The target was an alpha/beta domain hydrolase from Corynebacterium durum, and the sequence used may cover just one domain of it.

Target sequence: MAADLGLNITGEGTPIVMVMGRNASGRVWDAHQVPGLVARGWRVATFDNRGSGGNIDPNQQFHFNDLVQDVLTIIDQHLGEPAFLVGTSLGSRIVLEAARQRPDLVRGVVAAAAHARLTPLQIAQSKELAAVTDTLSTVAPDYLAATTATLNLSPSTLLDDAASADWLALLTFAGQGSTVGLAQQIAADCGSDQSQHYPQIAVPVLTLAYADDRVIFPEQVRGVAQLIPRAEYVELPRAGHFGYLERPNEFNELVHEFFTRMSTA

Starting minibinder, 74 residues: MSQIEKIKKQFEVWKTKKLIHMFIEIMSYPKIQKRYSPEILEEVVEYVKERIDDFGEEAKEDLKELVESIKKAM

In silico complex, binder last:
Amino acid sequence: MAADLGLNITGEGTPIVMVMGRNASGRVWDAHQVPGLVARGWRVATFDNRGSGGNIDPNQQFHFNDLVQDVLTIIDQHLGEPAFLVGTSLGSRIVLEAARQRPDLVRGVVAAAAHARLTPLQIAQSKELAAVTDTLSTVAPDYLAATTATLNLSPSTLLDDAASADWLALLTFAGQGSTVGLAQQIAADCGSDQSQHYPQIAVPVLTLAYADDRVIFPEQVRGVAQLIPRAEYVELPRAGHFGYLERPNEFNELVHEFFTRMSTA
Amino acid sequence: MSQIEKIKKQFEVWKTKKLIHMFIEIMSYPKIQKRYSPEILEEVVEYVKERIDDFGEEAKEDLKELVESIKKAM
């Protein structure tokens, strides 16, 4: 089960499980978050959600709760103690629900770019994403990459010629990948209303908004904080939906500071 | 830009951004490998092998697996 998820545990100390958003391997955390948090004394676990990375099976349907149970299994069977959780986008919804179901296993949560529900426009944009990616990756890959960048990156990054050129290259190439897992993840969770669940979360939560996020607006993240009894709210400035890559040091410091306070409280 | 030059540029961008696993994932898909001639795939293999020591042990092992995957496709 966890070996099939590409589970990788690095460092020593109190465990943090890192949960990625849609269409991204847990290895994305290796760029900045794993080394940054390990250097700060944390034991960091990464893995591939079903539908991402090495965990794509086109013949195996899964539901949102399956994604949640995978996180709980990692904690319960592989970490040996309750863990802190960090999630972004889809991952934030997974970690919030894990904390609701098993507060005995979850010490606290950082939920980046979380939402309780999506608007009809956001649902339509999400539901079309796999089909659009499939079509445009073949017929107009640069346009797909440029519009993806515009949606997911801060104006600070978009107006930086060197950074935006790198992102265009990254996203053009990434768009050549399979969309099967993305489609499965959208089918499992596309903005379902969690507003009745979030008030039941008993553990400390830091809701983190990327200040320039156009996929999940900071107001939606603030709405999640207002529903959760023990929530704090912070914005990461000059960051879009990929803010954990755009401002990685600041992201890591916010995680570290929050979990340190929760460890000594 | 030629096909091989585009691939080499992708390798360098992903390496610089510390996201080489994305290059590995994309280049491992059979449909991507089938787009390129054996000559281009051989150049990719050599380019990767020449630079494999720039990476830590985990990434190095993943790159070795990619190289073997490409060789099987040739």

The site was mostly helical and drew mainly on two stretches of the target, one containing R27, V28 and A31, the other running from D166 to G177. Binder helix 1 lay along the second stretch, helix 2 touched both, helix 3 reached target Q176, and helix 5 faced target R27.

All structures and outcomes were computed, not measured in experiments. Each mutant was made from the running best, initially the starting design, and compared with it. Mutations always refer to the binder.

## Q10F

Computed binding went down with Q10F in helix 1. The glutamine had hydrogen-bonded to the backbone of target A169 and rested against target F173. A phenylalanine side chain cannot form that bond, which may have mattered here, but the mutant could not be placed reliably.

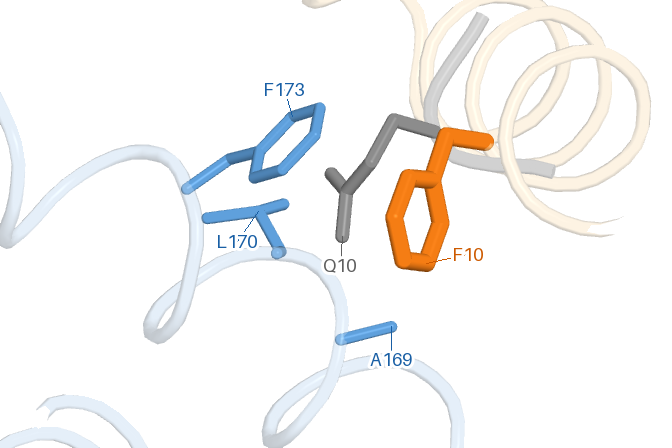
Q10F beside target A169, L170 and F173, with the old side chain gray, the new one orange and target residues blue. Here and below, any dashes link polar atoms that lie close in one sampled model; the text follows the consensus of the predictions, so the two can differ.

## F23W+M27L

The helix 2 pair F23W+M27L left the ranking about level. Both original side chains had touched target F173. Tryptophan preserved an aromatic contact there, while leucine found no stable partner. Contacts gained and lost elsewhere may have balanced out.

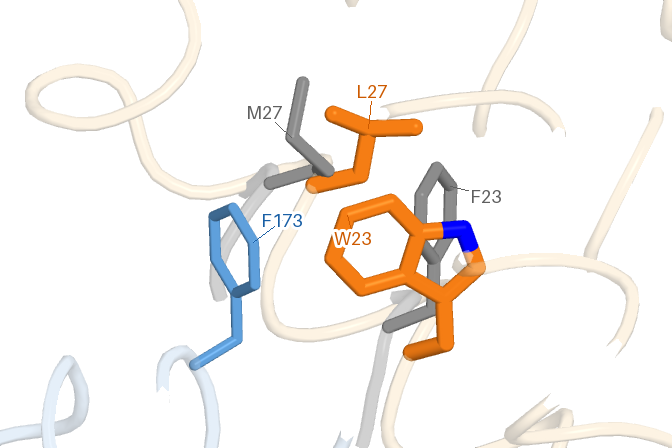
F23W+M27L with target F173.

## R35V

R35V, in helix 3, made little difference to computed binding. Arginine had hydrogen-bonded to target Q176, whereas the short, nonpolar valine made no lasting contact. The bond therefore seemed dispensable in this design.

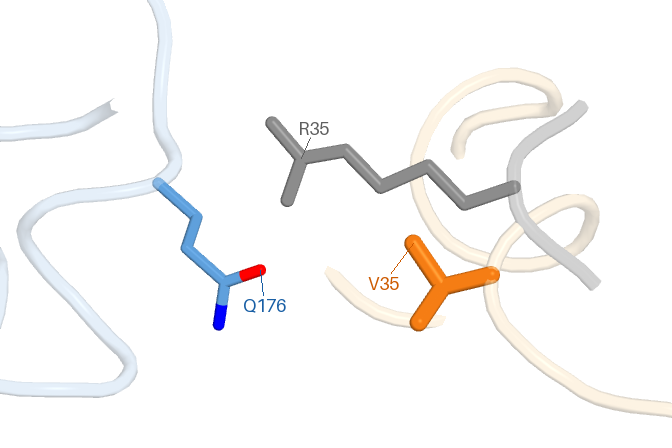
R35V near target Q176.

## K31V

K31V ranked about the same as the running best. This helix 3 lysine had only grazed target Q176 and G177, so little was probably lost when valine failed to engage them.

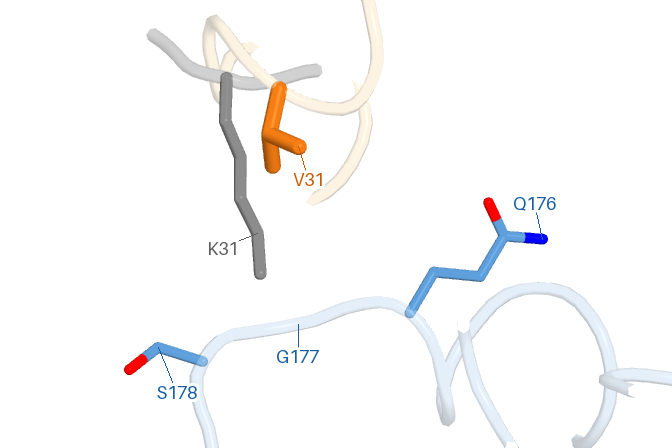
K31V with target Q176, G177 and S178.

## L19H

With L19H in helix 2, computed binding held roughly steady. Leucine had sat against target V28 and A31. In a shifted pose, histidine met target D30 and A31 and hydrogen-bonded to the latter's backbone. Other hydrogen bonds formed while binder Q10 lost its own, suggesting an even trade.

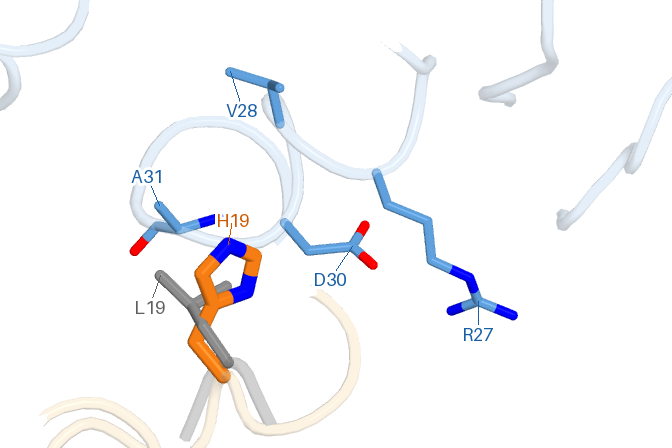
L19H with target R27, V28, D30 and A31, the old binder overlaid on the new pose.

## L19F

L19F ranked lower. A rigid aromatic ring may have fitted poorly where leucine had met target V28 and A31, although the modelled pose was too uncertain to show this.

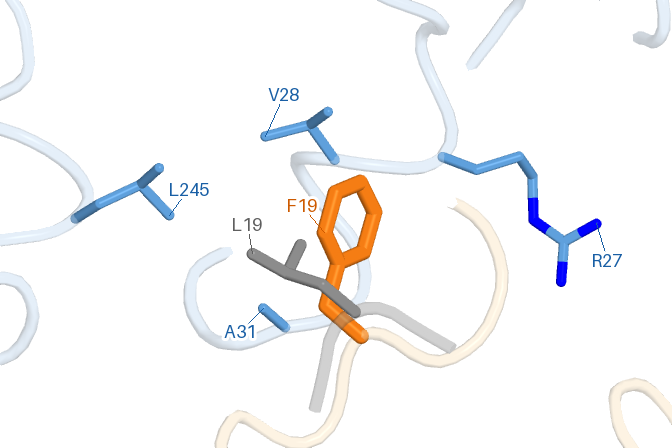
L19F overlaid on the earlier pose, with target R27, V28, A31 and L245.

## H21D+K31N

Computed binding fell sharply with H21D+K31N. Binder H21, in helix 2, had leaned on target R27 and V28, while binder K31 was peripheral. Losing the histidine ring was a plausible cause, but no dependable pose emerged and neither mutation was tested alone.

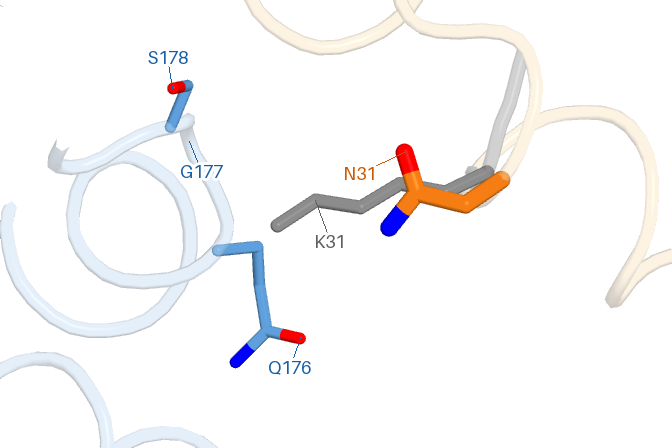
K31N overlaid on the earlier pose, with target Q176, G177 and S178.

## W14A

W14A ranked higher and replaced the starting design as the running best. The helix 1 tryptophan had covered target L170, F173 and A174, whereas alanine had no persistent contact. Binder M22 now reached target L170, and binder Q10 lost its hydrogen bond to target A169. Despite its contacts, the bulky ring may have kept its neighbors from settling against the target.

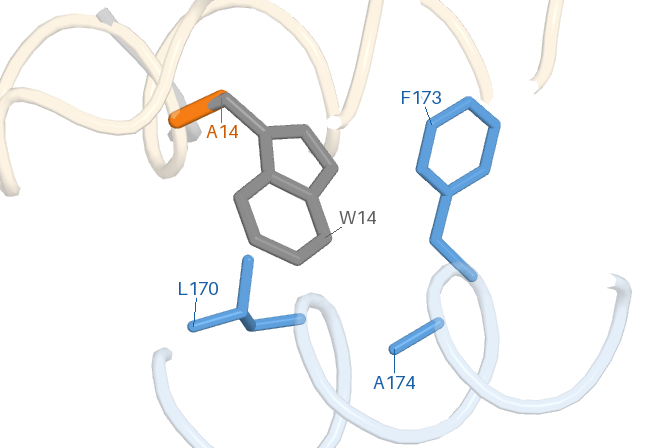
W14A beside target L170, F173 and A174.

## E58W

Computed binding hardly moved with E58W in helix 5. A salt bridge to target R27 gave way to a glancing tryptophan contact, which suggested that this charge pair contributed little.

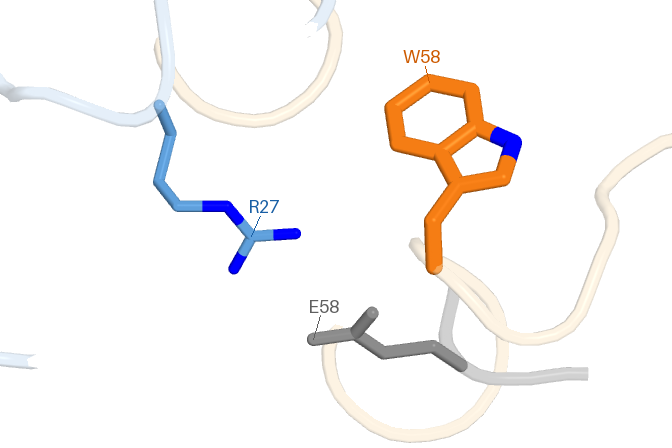
E58W near target R27.

## Y29K

The loop mutation Y29K left the rank essentially unchanged. Tyrosine had lain against target G177, while lysine only brushed target G177 and S178. An aromatic ring seemed optional at this edge of the site.

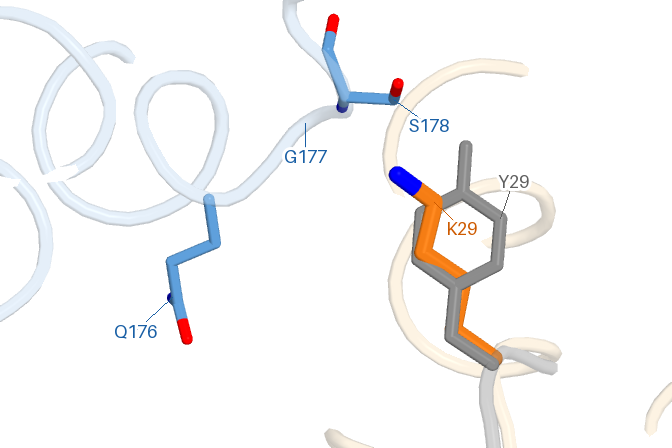
Y29K with target Q176, G177 and S178.

## D62E

Computed binding went up with D62E, which was carried forward alongside W14A. In the running best, this helix 5 aspartate had been only just in contact with target R27, and glutamate formed a salt bridge with it. The charge was the same, so the extra methylene probably helped by extending the side chain's reach.

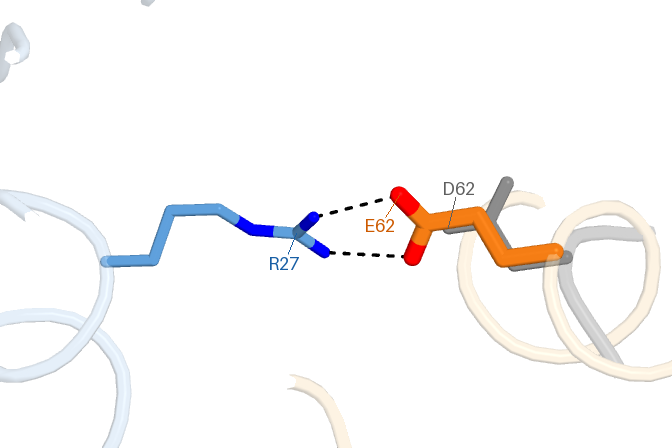
D62E beside target R27.

## L19Y

L19Y lowered computed binding. Tyrosine kept leucine's contact with target A31 but exchanged target V28 for L170 and L245. Together with L19F, this suggested that large aromatic rings suited the position poorly, although the smaller histidine had been tolerated.

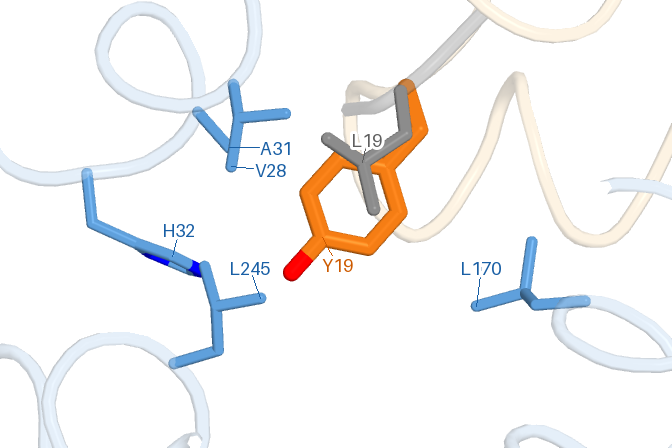
L19Y with target V28, A31, H32, L170 and L245.

## F23I

F23I ranked far lower. Both side chains touched target F173, so the contacts alone did not explain the drop. Since tryptophan had been tolerated in F23W+M27L, a broad aromatic face may have supported the interface or the binder's own fold better than branched isoleucine.

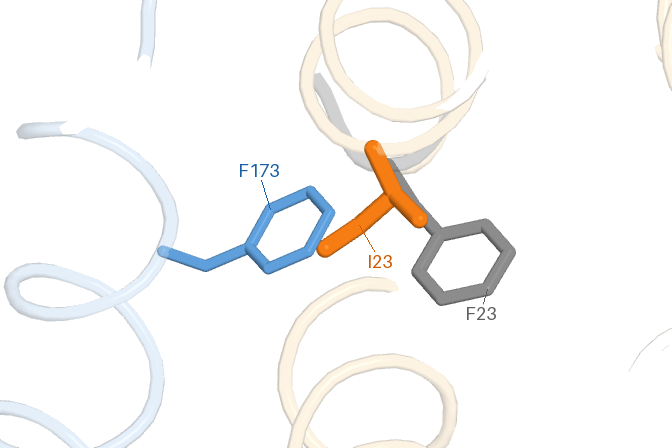
F23I beside target F173.

## Q10F+T16K

Computed binding rose sharply with Q10F+T16K, and this helix 1 double mutant became the running best. Glutamine had touched target F173, and phenylalanine spanned both that residue and target L170. Lysine replaced an unengaged threonine and formed a salt bridge with target D166. Binder K6 paired with target D142, and binder K6 and I7 took over contacts with target F173 from binder F23 and M27.

Q10F alone had ranked lower in the starting design, where W14 was present and glutamine still had a hydrogen bond to lose. The changed background, T16K or both could have explained the reversal, so neither mutation could take sole credit.

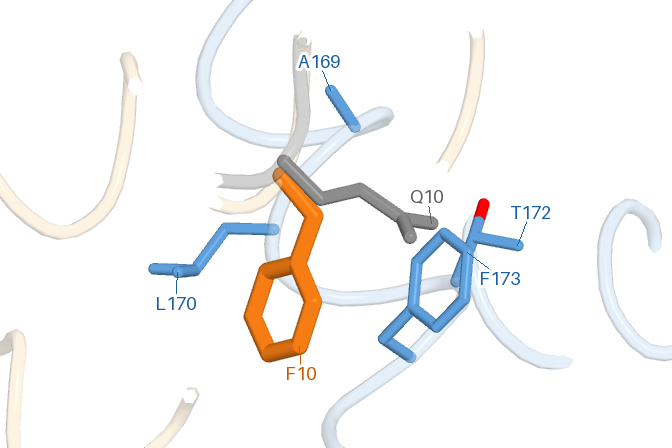
Q10F with target A169, L170, T172 and F173.

## K72E

K72E ranked on a par with the running best. Neither side chain at this helix 5 position engaged the target, consistent with a charge reversal away from the interface.

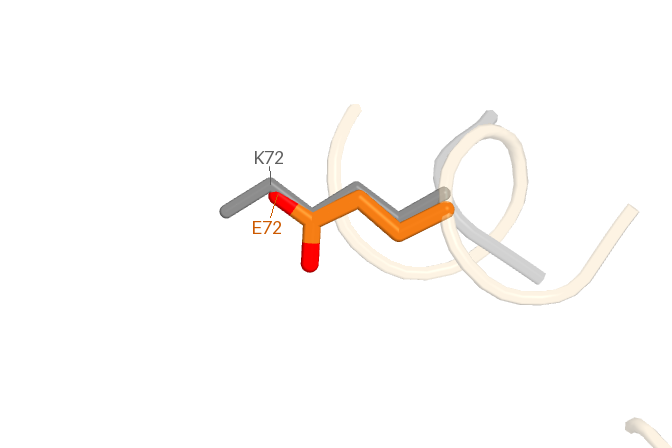
K72E, with no target residue close enough to draw.

## K17E

Computed binding stayed about the same with K17E in helix 1. Lysine had rested on target W167, whereas glutamate sat near the similarly charged target D166. Any repulsion was apparently small or offset, perhaps by a new contact between binder I32 and target Q176.

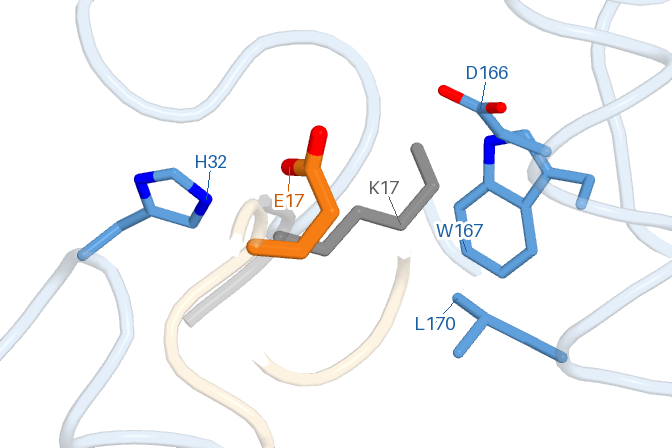
K17E with target H32, D166, W167 and L170.

## I26L+R35I

The mutant I26L+R35I ranked lower. In helix 2, leucine retained isoleucine's contacts with target F173 and A174. In helix 3, binder positions 35 and 31 both lost hydrogen bonds to target Q176. That loss may have mattered, but R35V had been neutral earlier, and the altered shape at position 26 could also have contributed.

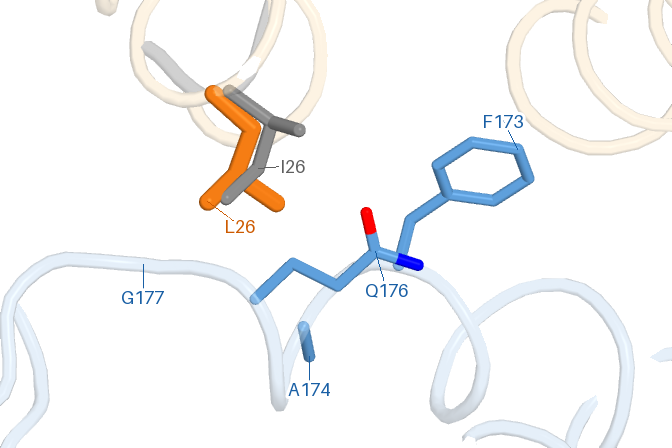
I26L with target F173, A174, Q176 and G177.

## I7L+K9H

Computed binding declined with I7L+K9H in helix 1. Position 7 still touched target F173 and position 9 still touched target A169, but lysine's salt bridge to target D166 disappeared. Histidine is shorter and mostly uncharged at neutral pH, which offered a likely reason, though I7L could not be ruled out.

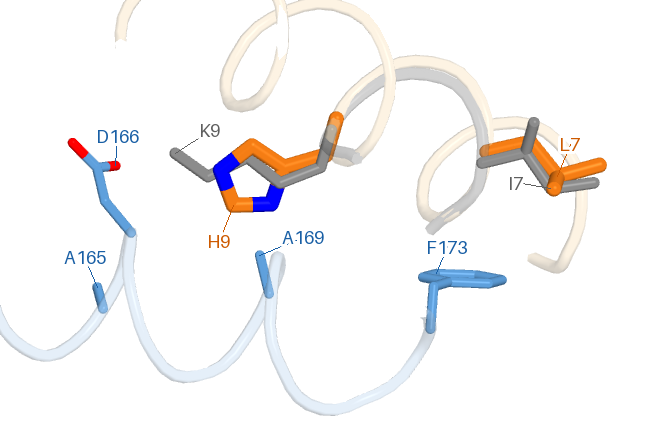
I7L+K9H with target A165, D166, A169 and F173.

## The overall best design

The overall best carried Q10F+W14A+T16K+D62E and ranked far higher than the start, with a confidently predicted interface.

Final sequence: MSQIEKIKKFFEVAKKKKLIHMFIEIMSYPKIQKRYSPEILEEVVEYVKERIDDFGEEAKEELKELVESIKKAM

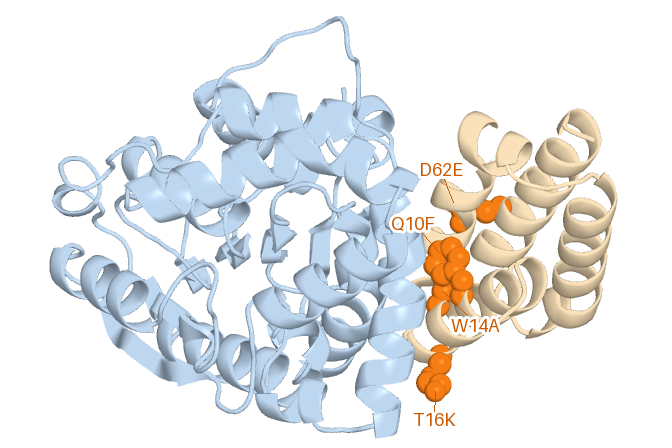
The whole final complex, with the target pale blue, the binder pale orange and side chains that differ from the start as orange spheres.

## What the predictions favored

The predictions favored a hydrophobic surface over target L170, F173 and A174, supplied by binder I7, F10, V13, M22 and I26, with a small residue at position 14. Binder L19 and H21 covered the neighboring patch around target V28. Position 23 fared best as an aromatic, although it no longer contacted the target in the final model.

Around this center, the best design used long, charged side chains: binder K9 and K16 for target D166, binder K6 for target D142, and binder E62 for target R27. Binder K31 and R35 added hydrogen bonds to target Q176, though each had been replaceable in the starting design.

The predictions argued against phenylalanine or tyrosine at binder position 19, isoleucine at 23, tryptophan at 14 and the shorter aspartate at 62. They also disfavored H21D+K31N, I26L+R35I and I7L+K9H, each judged only as a pair.